# Substitutions in a minibinder against a YecA family protein

The target is a YecA family protein from Ectothiorhodospiraceae.

Target sequence: MRLEASYDDLERALAAINAGTHPAEAHGVLCGMSALPDGADKARWIAQVLDGTQPSGEAAKEVLMLLAGLYDEVQEQLEDKNLGFDLLLPDDGEALQVRADALSNWCQGFLYGLGVAGLPEIGDLPKDIREVLTDLGEISRVELDPEASEDNESAYTELVEYVRVAALLVRDNLHPLKPDAGPVPDKSTLH

Starting binder: MKKKKKKSFSEIVKIILKRFKKVFELFAKRLSKYNPPFAKFLLLLMRKSSPGFFFLLFRFLLKLL

This is the structural model for those sequences.
């Protein structure tokens, strides 16, 4: 496995080009696009993340390198049979409000990425998948209770695990599985 | 147009917990095509643990694997 991109490194690189997108949202968009076959072209995703920016010089080189690396890492994680997939979120030492906002942004990005990649008509999806997508929409609008408490920390941890599983399940439904899936080919002969 | 009211973490967790066991069971069935012993272990763990404890163990186990 490749090393995961640092949340902080990507956040600084995006800020340096005045991007309105945070790392969690960018990662969510990629994962949503990746849920559909052929939905996550590298250049297409990078264009989504950088939309509305005018990157140039060394700042552009750095953000492009970090985004390209993140793209490659996500593709490897999503093909990992041992569930090596993780959400790109702020460190557990960060304030809960920061982490909760990032999780909401991740879910917003995921749903947006599904739409960009051509999510099928909702009525054609299995009931369980429709319920999962509804849950992700609810999490994308989540708001912390006014009282900081252990219940909020536990709730955050549970929501993160739910979102991770939900993303993999949605992708599994939208990608036909082969019973004897072998190693994922590095190269395709498709035209 | 009436704006939809935001929900707290606690409210969302209550709603989602009704579905999480079912959703995780579906996910574990997918895993059984690739790693049947691990999928069986996860299903057993899910059945033997409280929901909160299962989430903590699951996250920990995935980081070890």
């Amino acid at each position: 496995m490749r090393l995961e991109a640092s949340y902080d490194d990507l956040e600084r690189a995006l800020a340096a080009i005045n991007a309105g997108t945070h790392p969690a949202e960018a990662h969510g968009v990629l994962c949503g696009m990746s849920a559909l076959p052929d939905g996550a072209d590298k250049a297409r995703w990078i264009a989504q993340v950088l939309d509305g920016t005018q990157p140039s010089g060394e700042a552009a080189k750095e953000v492009l390198m970090l985004l390209a690396g993140l793209y490659d890492e996500v593709q490897e994680q999503l093909e990992d049979k041992n569930l090596g997939f993780d959400l790109l979120l702020p460190d557990d030492g960060e304030a809960l409000q920061v982490r909760a906002d990032a999780l909401s942004n991740w879910c917003q990005g995921f749903l947006y990425g599904l739409g960009v990649a051509g999510l099928p008509e909702i009525g054609d999806l299995p009931k369980d998948i429709r319920e999962v997508l509804t849950d992700l929409g609810e999490i994308s609008r989540v708001e912390l209770d006014p009282e900081a408490s252990e219940d909020n920390e536990s709730a955050y941890t549970e929501l993160v695990e739910y979102v991770r599983v939900a993303a993999l399940l949605v992708r599994d439904n939208l990608h036909p599985l082969k019973p004897d899936a072998g190693p994922v080919p590095d190269k395709s002969t498709l035209h | 147009m009436k704006k939809k009211k935001k929900k707290s973490f606690s409210e969302i967790v209550k709603i989602i917990l009704k579905r999480f066991k079912k959703v995780f069971e579906l996910f574990a069935k997918r895993l059984s095509k690739y790693n049947p012993p691990f999928a069986k272990f996860l299903l057993l763990l899910m059945r033997k643990s409280s929901p909160g404890f299962f989430f903590l163990l699951f996250r920990f186990l995935l980081k070890l694997l």

All structures and binding changes described here come from computational prediction, not from experiment.

## Trial 1: Phe27→Tyr

Phe27, in the binder's first helix, rests against target Leu83, Val165 and Leu168. Tyrosine is predicted to be tolerated, and the starting design remains the parent. The new ring meets the same residues, suggesting that this hydrophobic patch has room for a hydroxyl but gains little from it.

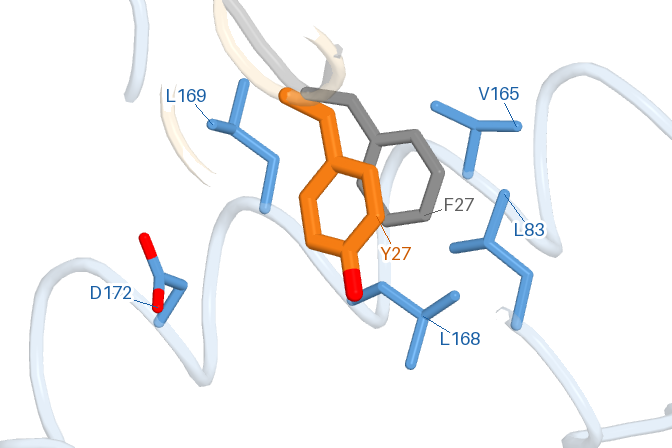
Phe27→Tyr near target Leu83, Val165 and Leu168, with the old side chain gray, the new one orange and target residues blue. In every panel, a dashed line is a polar contact in that particular model; the text counts only contacts that most of the models share.

## Trial 2: Lys7→Arg, Lys22→Glu, Leu56→Val

Lys7, in the N-terminal loop, forms a salt bridge with target Glu138 and a backbone hydrogen bond with Glu143. Binder Lys22 pairs with target Asp128, while Leu56, in the third helix, grazes target Thr157.

Predicted binding is essentially unchanged, so the parent stays. Arg7 keeps the salt bridge without the backbone bond, Glu22 faces the like charge of target Glu131, and Val56 makes no lasting contact. Gains elsewhere, including binder Ile16 against target Leu159, may compensate.

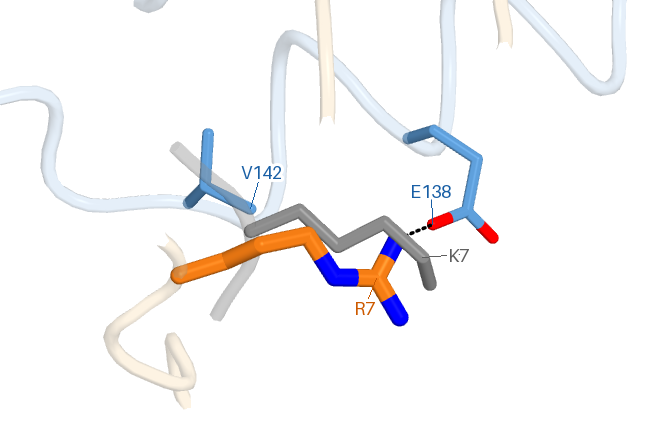
Lys7→Arg with target Glu138 and Val142.

## Trial 3: Ile12→Leu

Ile12, in the first helix, lies against target Glu138, Ile139, Val142 and Leu159. The variant is level with the parent by the score and is not kept. Leucine misses target Leu159 but retains the rest, so either isomer appears to fill this site adequately.

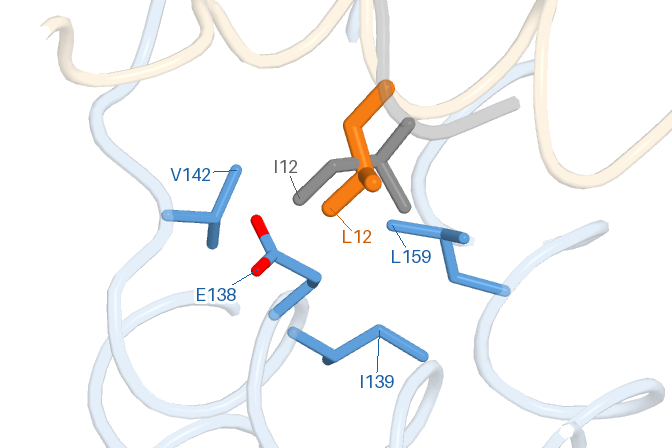
Ile12→Leu with target Glu138, Ile139, Val142 and Leu159.

## Trial 4: Ile12→Val, Arg19→Tyr, Arg30→Met, Arg59→Phe

Ile12 occupies the site just described, and binder Arg19, Arg30 and Arg59 form salt bridges with target Asp135, Asp172 and Glu161, respectively.

The combination is predicted to be damaging and is discarded. No reliable complex emerges. Stripping positive charge from a binder facing an acidic surface is a plausible cause, although no single substitution can be blamed.

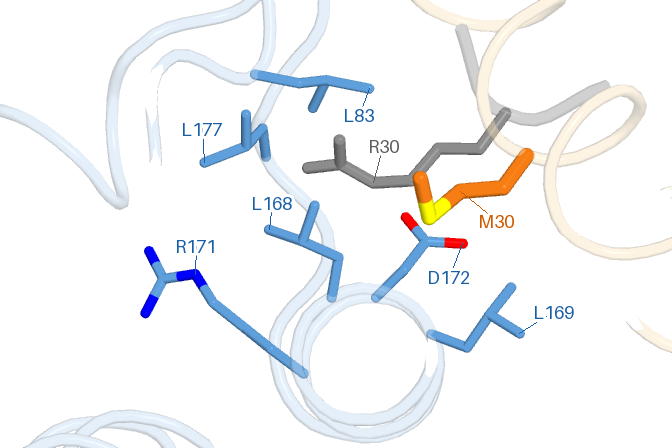
Arg30→Met near target Leu168, Arg171 and Asp172.

## Trial 5: Lys4→Trp

Lys4, in the N-terminal loop, sits near the like-charged target Arg141. Tryptophan makes no appreciable difference to predicted binding, and the parent stands. The indole finds no stable partner, and binder Ile12 loses touch with target Leu159. The original repulsion probably costs little.

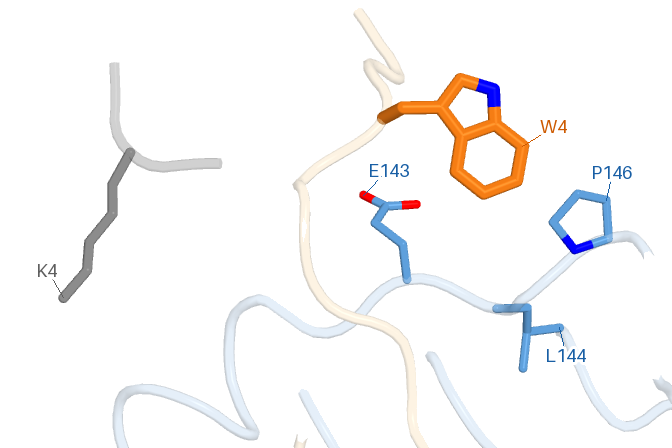
Lys4→Trp near target Glu143, Leu144 and Pro146, with the old binder laid onto the new pose.

## Trial 6: Leu17→Arg, Tyr34→Lys

In the first helix, Leu17 only brushes target Glu158, and Tyr34 leans on target Lys81 and Ala181.

This variant is predicted to bind more tightly and becomes the parent. Arg17 forms a salt bridge with target Glu158, while Lys34 scarcely reaches target Lys81. The new ion pair is an attractive explanation, but neither substitution is tested alone.

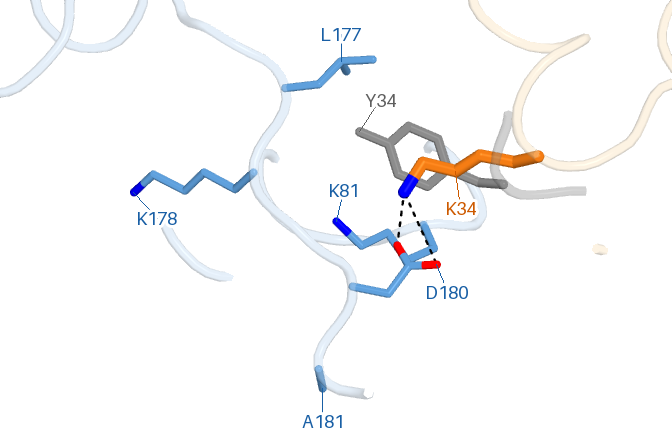
Tyr34→Lys near target Lys81, Asp180 and Ala181.

## Trial 7: Phe24→Val, Leu26→Tyr, Leu62→Tyr

Phe24 contacts target Val165, Leu26 contacts target Asp128 and Leu169, and Leu62, in the third helix, contacts target Leu83.

The changes are predicted to be tolerated but are not carried forward. Tyr26 hydrogen-bonds to target Asp172 and Asn173, and Tyr62 adds contact with target Asn82. However, Val24 falls short of the target and binder Arg30 no longer packs against target Asp172, so gains and losses may cancel.

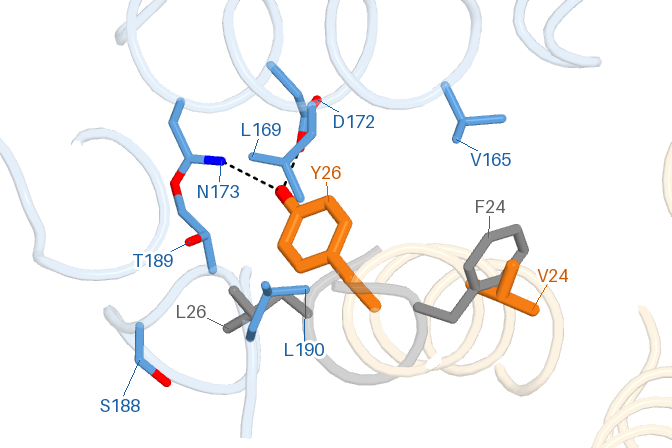
Leu26→Tyr and Phe24→Val with target Val165, Leu169, Asp172 and Asn173.

## Trial 8: Phe55→Met, Lys63→Tyr

In the third helix, Phe55 lies across target Glu158 and Glu161, while Lys63 has no regular partner. The score does not separate this variant from the parent, which is retained. Met55 only skims target Glu158 and Tyr63 remains unengaged, suggesting that the ring at position 55 is dispensable.

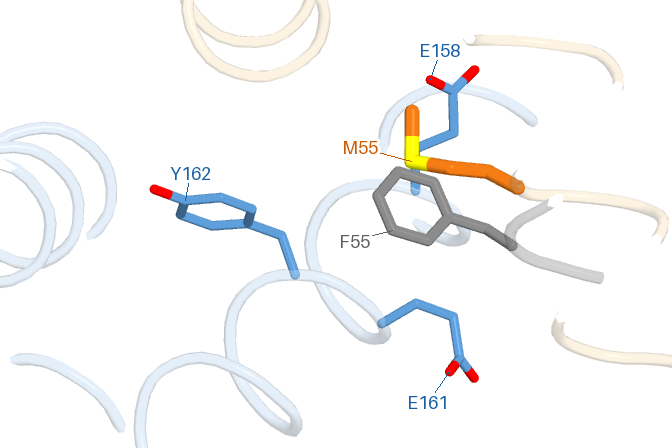
Phe55→Met with target Glu158, Glu161 and Tyr162.

## Trial 9: Phe27→Tyr

This substitution recurs in the parent from trial 6, where Phe27 still touches target Leu83, Val165 and Leu168. Again it is predicted to be neutral and is not adopted. Tyr27 keeps only target Val165 and Leu168, and binder Arg59 trades its salt bridge with target Glu161 for a hydrogen bond to Thr157. Either ring seems sufficient here.

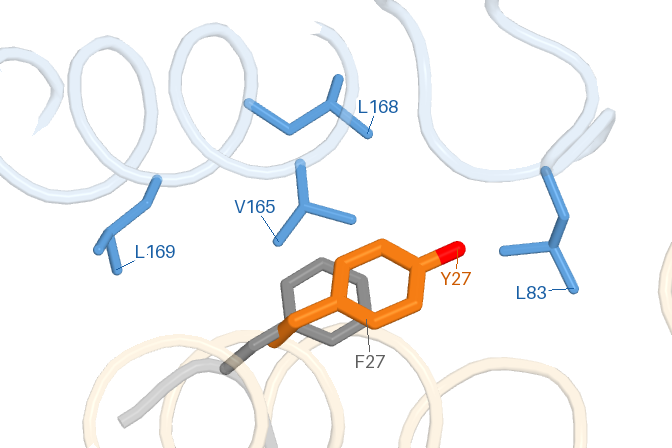
Phe27→Tyr with target Leu83, Val165, Leu168 and Leu169.

## Trial 10: Lys7→Asp, Val23→Ala, Phe27→Ile, Lys33→Gln

Lys7 engages target Glu138 and Glu143, Val23 touches target Tyr162, and Phe27 covers its hydrophobic patch. Lys33 makes no persistent contact.

The variant is predicted to bind more weakly and is dropped. Its placement on the target is uncertain. Asp7 might repel target Glu138, and the smaller Ala23 and Ile27 might leave gaps, but these effects cannot be separated.

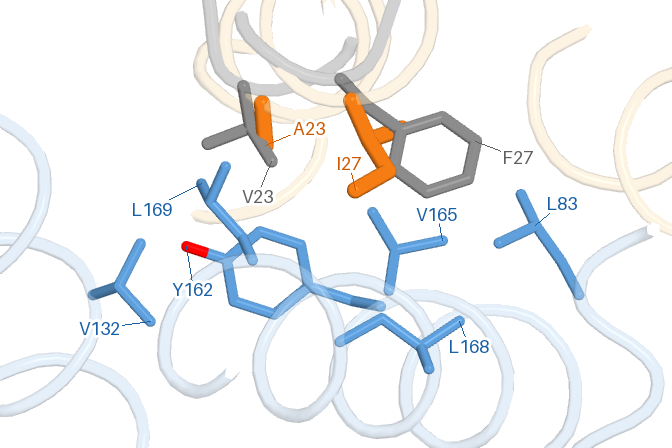
Phe27→Ile and Val23→Ala with target Leu83, Tyr162, Val165 and Leu168.

## Trial 11: Lys7→His, Phe55→Ile

Lys7 holds target Glu138 by its charge and Glu143 by its backbone, while Phe55 rests on target Glu158 and Glu161.

Predicted binding holds steady, leaving the parent in place. His7 hydrogen-bonds to target Glu138 and preserves the backbone bond, and Ile55 takes over the ring's contacts. A hydrogen-bond donor may therefore serve about as well as a full charge at position 7.

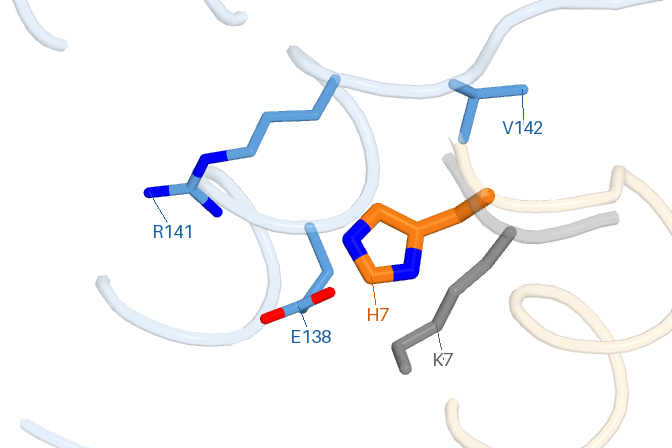
Lys7→His with target Glu138, Arg141 and Val142.

## Trial 12: Leu31→Trp, Phe55→Asn

Leu31, late in the first helix, meets target Leu83, and Phe55 meets target Glu158 and Glu161. The pair is inferior by the score, and the parent is kept. With no dependable model of the complex, the cause is open: tryptophan may crowd target Leu83, or asparagine, a poor helix former, may unsettle the third helix.

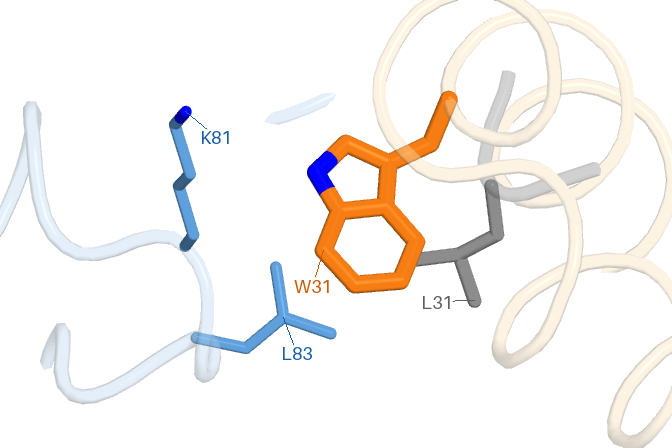
Leu31→Trp with target Lys81 and Leu83.

## Trial 13: Arg19→Tyr, Phe55→Leu

Arg19 forms salt bridges with target Glu131 and Asp135, and Phe55 again lies on target Glu158 and Glu161.

The variant is predicted to bind worse and is set aside. It has no well-defined binding position. Because methionine and isoleucine are tolerated at position 55, and Arg19→Tyr also appears in trial 4, the loss of arginine is the likelier cause, though unproven.

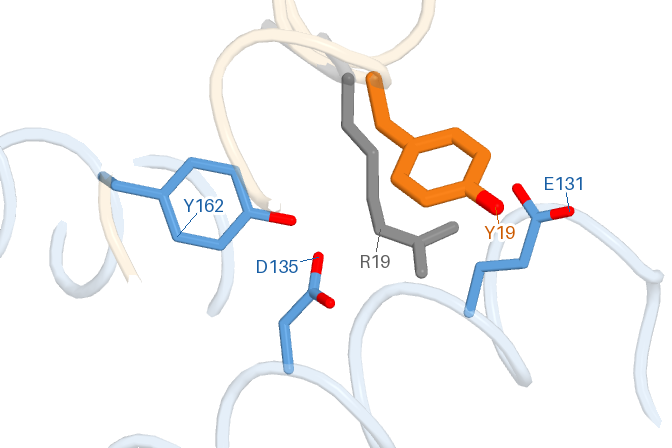
Arg19→Tyr with target Glu131, Asp135 and Tyr162.

## Trial 14: Phe9→Met

Phe9, at the start of the first helix, sits in a pocket that includes target Ala100, Val142, Leu144, Tyr156 and Leu159. Methionine is predicted to be tolerated, and the parent is unchanged. It exchanges target Ala100 for Leu96 and keeps the other contacts, so the pocket appears to need hydrophobic bulk rather than aromaticity.

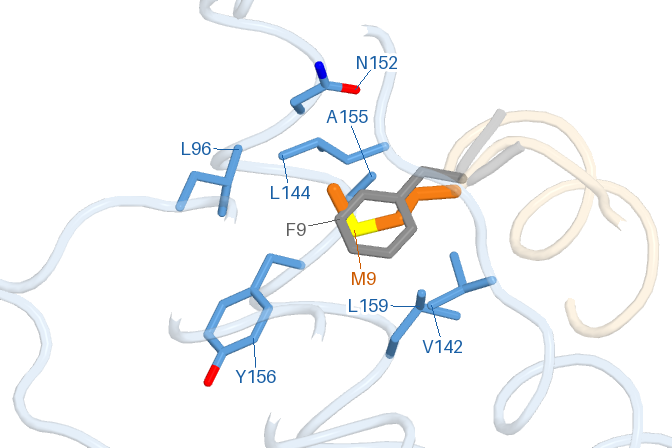
Phe9→Met with target Leu96, Val142, Leu144, Tyr156 and Leu159.

## Trial 15: Leu62→Arg

Leu62, near the binder's C-terminus, touches only target Leu83. Arginine is predicted to be advantageous, and this variant becomes the parent.

Arg62 forms salt bridges with target Asp86 and Glu161 and a hydrogen bond to the backbone of target Phe85. These apparently outweigh the nearby positive charge of target Arg164 and the loss of the bridge between binder Arg59 and target Glu161. Tyrosine, tried in trial 7, cannot supply such ion pairs.

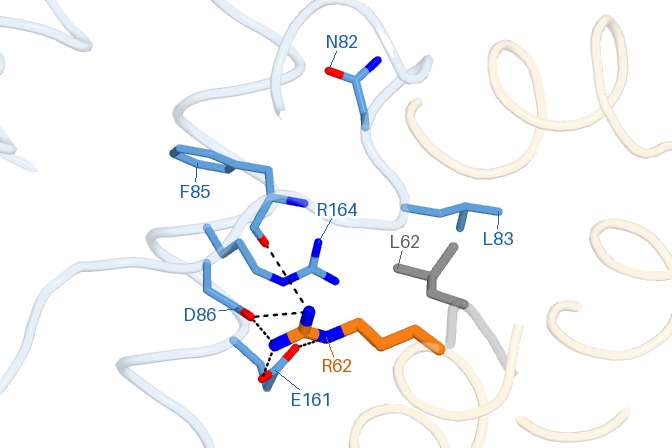
Leu62→Arg with target Phe85, Asp86, Glu161 and Arg164.

## Trial 16: Lys6→Arg, Leu26→Lys, Phe55→Ile

Lys6 lies against target Arg141 and pairs with Glu143. Leu26 contacts target Asp128 and Leu169, and Phe55 now touches only target Glu158.

Superior by the score, this variant replaces the parent. Lys26 keeps leucine's contacts and adds a salt bridge with target Asp128, Arg6 adds packing against target Glu143, and Ile55 reaches target Glu161 as well. Lysine plausibly suits a site that is part hydrophobic and part acidic, but the gain belongs to the set.

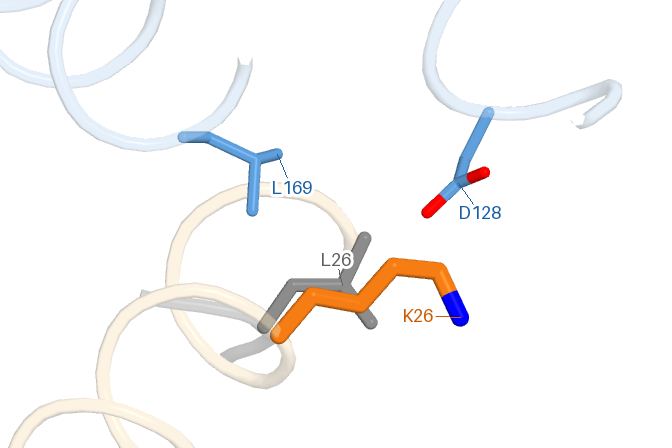
Leu26→Lys with target Asp128 and Leu169.

## Trial 17: Lys4→Gly, Arg6→Asn, Phe9→Leu, Ile12→Leu

Lys4 and Arg6 both lie against target Arg141, with Arg6 also bridging to target Glu143. Phe9 and Ile12 fill neighbouring hydrophobic sites around target Val142 and Leu159.

The variant is predicted to bind better and is adopted. Gly4 leaves the interface, and Asn6 hydrogen-bonds to target Glu143. Leu9 contacts target Leu96, Val142, Leu144, Asn152 and Tyr156, while Leu12 keeps isoleucine's partners. Less positive charge beside target Arg141 may help, as may repacking. Since Lys4→Trp and Ile12→Leu each changed little alone, the contacts do not settle the cause.

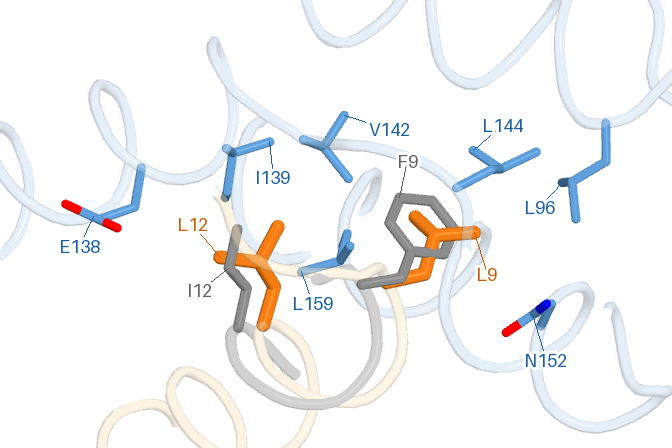
Phe9→Leu and Ile12→Leu with target Leu96, Ile139, Val142, Leu144 and Leu159.

## The final design

The best design combines the substitutions of trials 6, 15, 16 and 17. It is predicted to bind far more tightly than the starting binder, with a confidently modelled interface.

Final binder: MKKGKNKSLSELVKIIRKRFKKVFEKFAKRLSKKNPPFAKFLLLLMRKSSPGFFILLFRFLRKLL

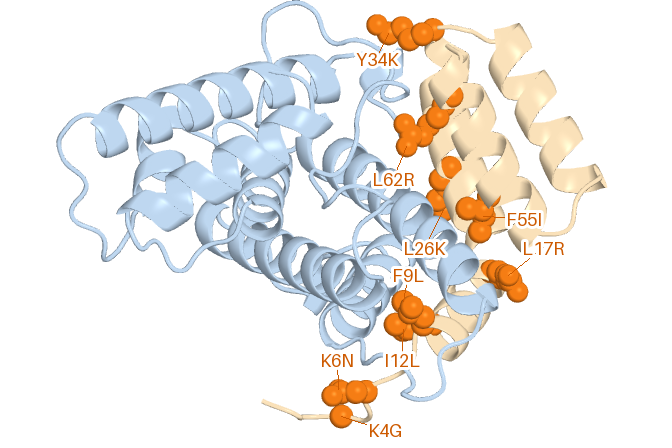
The final complex, with the target pale blue, the binder pale orange and side chains that differ from the start as orange spheres.

## What the target asks of a binder

The predictions favor a hydrophobic helical face bordered by positive charge. Binder positions 9 and 12 suit sizeable nonpolar side chains, not necessarily aromatic, around target Val142 and Leu159. Binder Ile16, Phe20 and Val23 cover target Tyr162, and position 27 accepts phenylalanine or tyrosine against target Val165 and Leu168.

The clearest single gain is arginine at binder position 62, reaching target Asp86 and Glu161. The favored design also pairs binder Arg17 with target Glu158, Arg19 with Glu131 and Asp135, Lys26 with Asp128, and Arg30 with Asp172. Position 7 accepts lysine, arginine or histidine opposite target Glu138, and position 55 accepts phenylalanine, methionine or isoleucine.

The predictions disfavor combinations that remove Arg19, put an acid at position 7 while shrinking positions 23 and 27, or join Trp31 with Asn55, although none of these changes is tested alone. Positive charge appears most useful where it meets a target carboxylate, and dispensable beside target Arg141.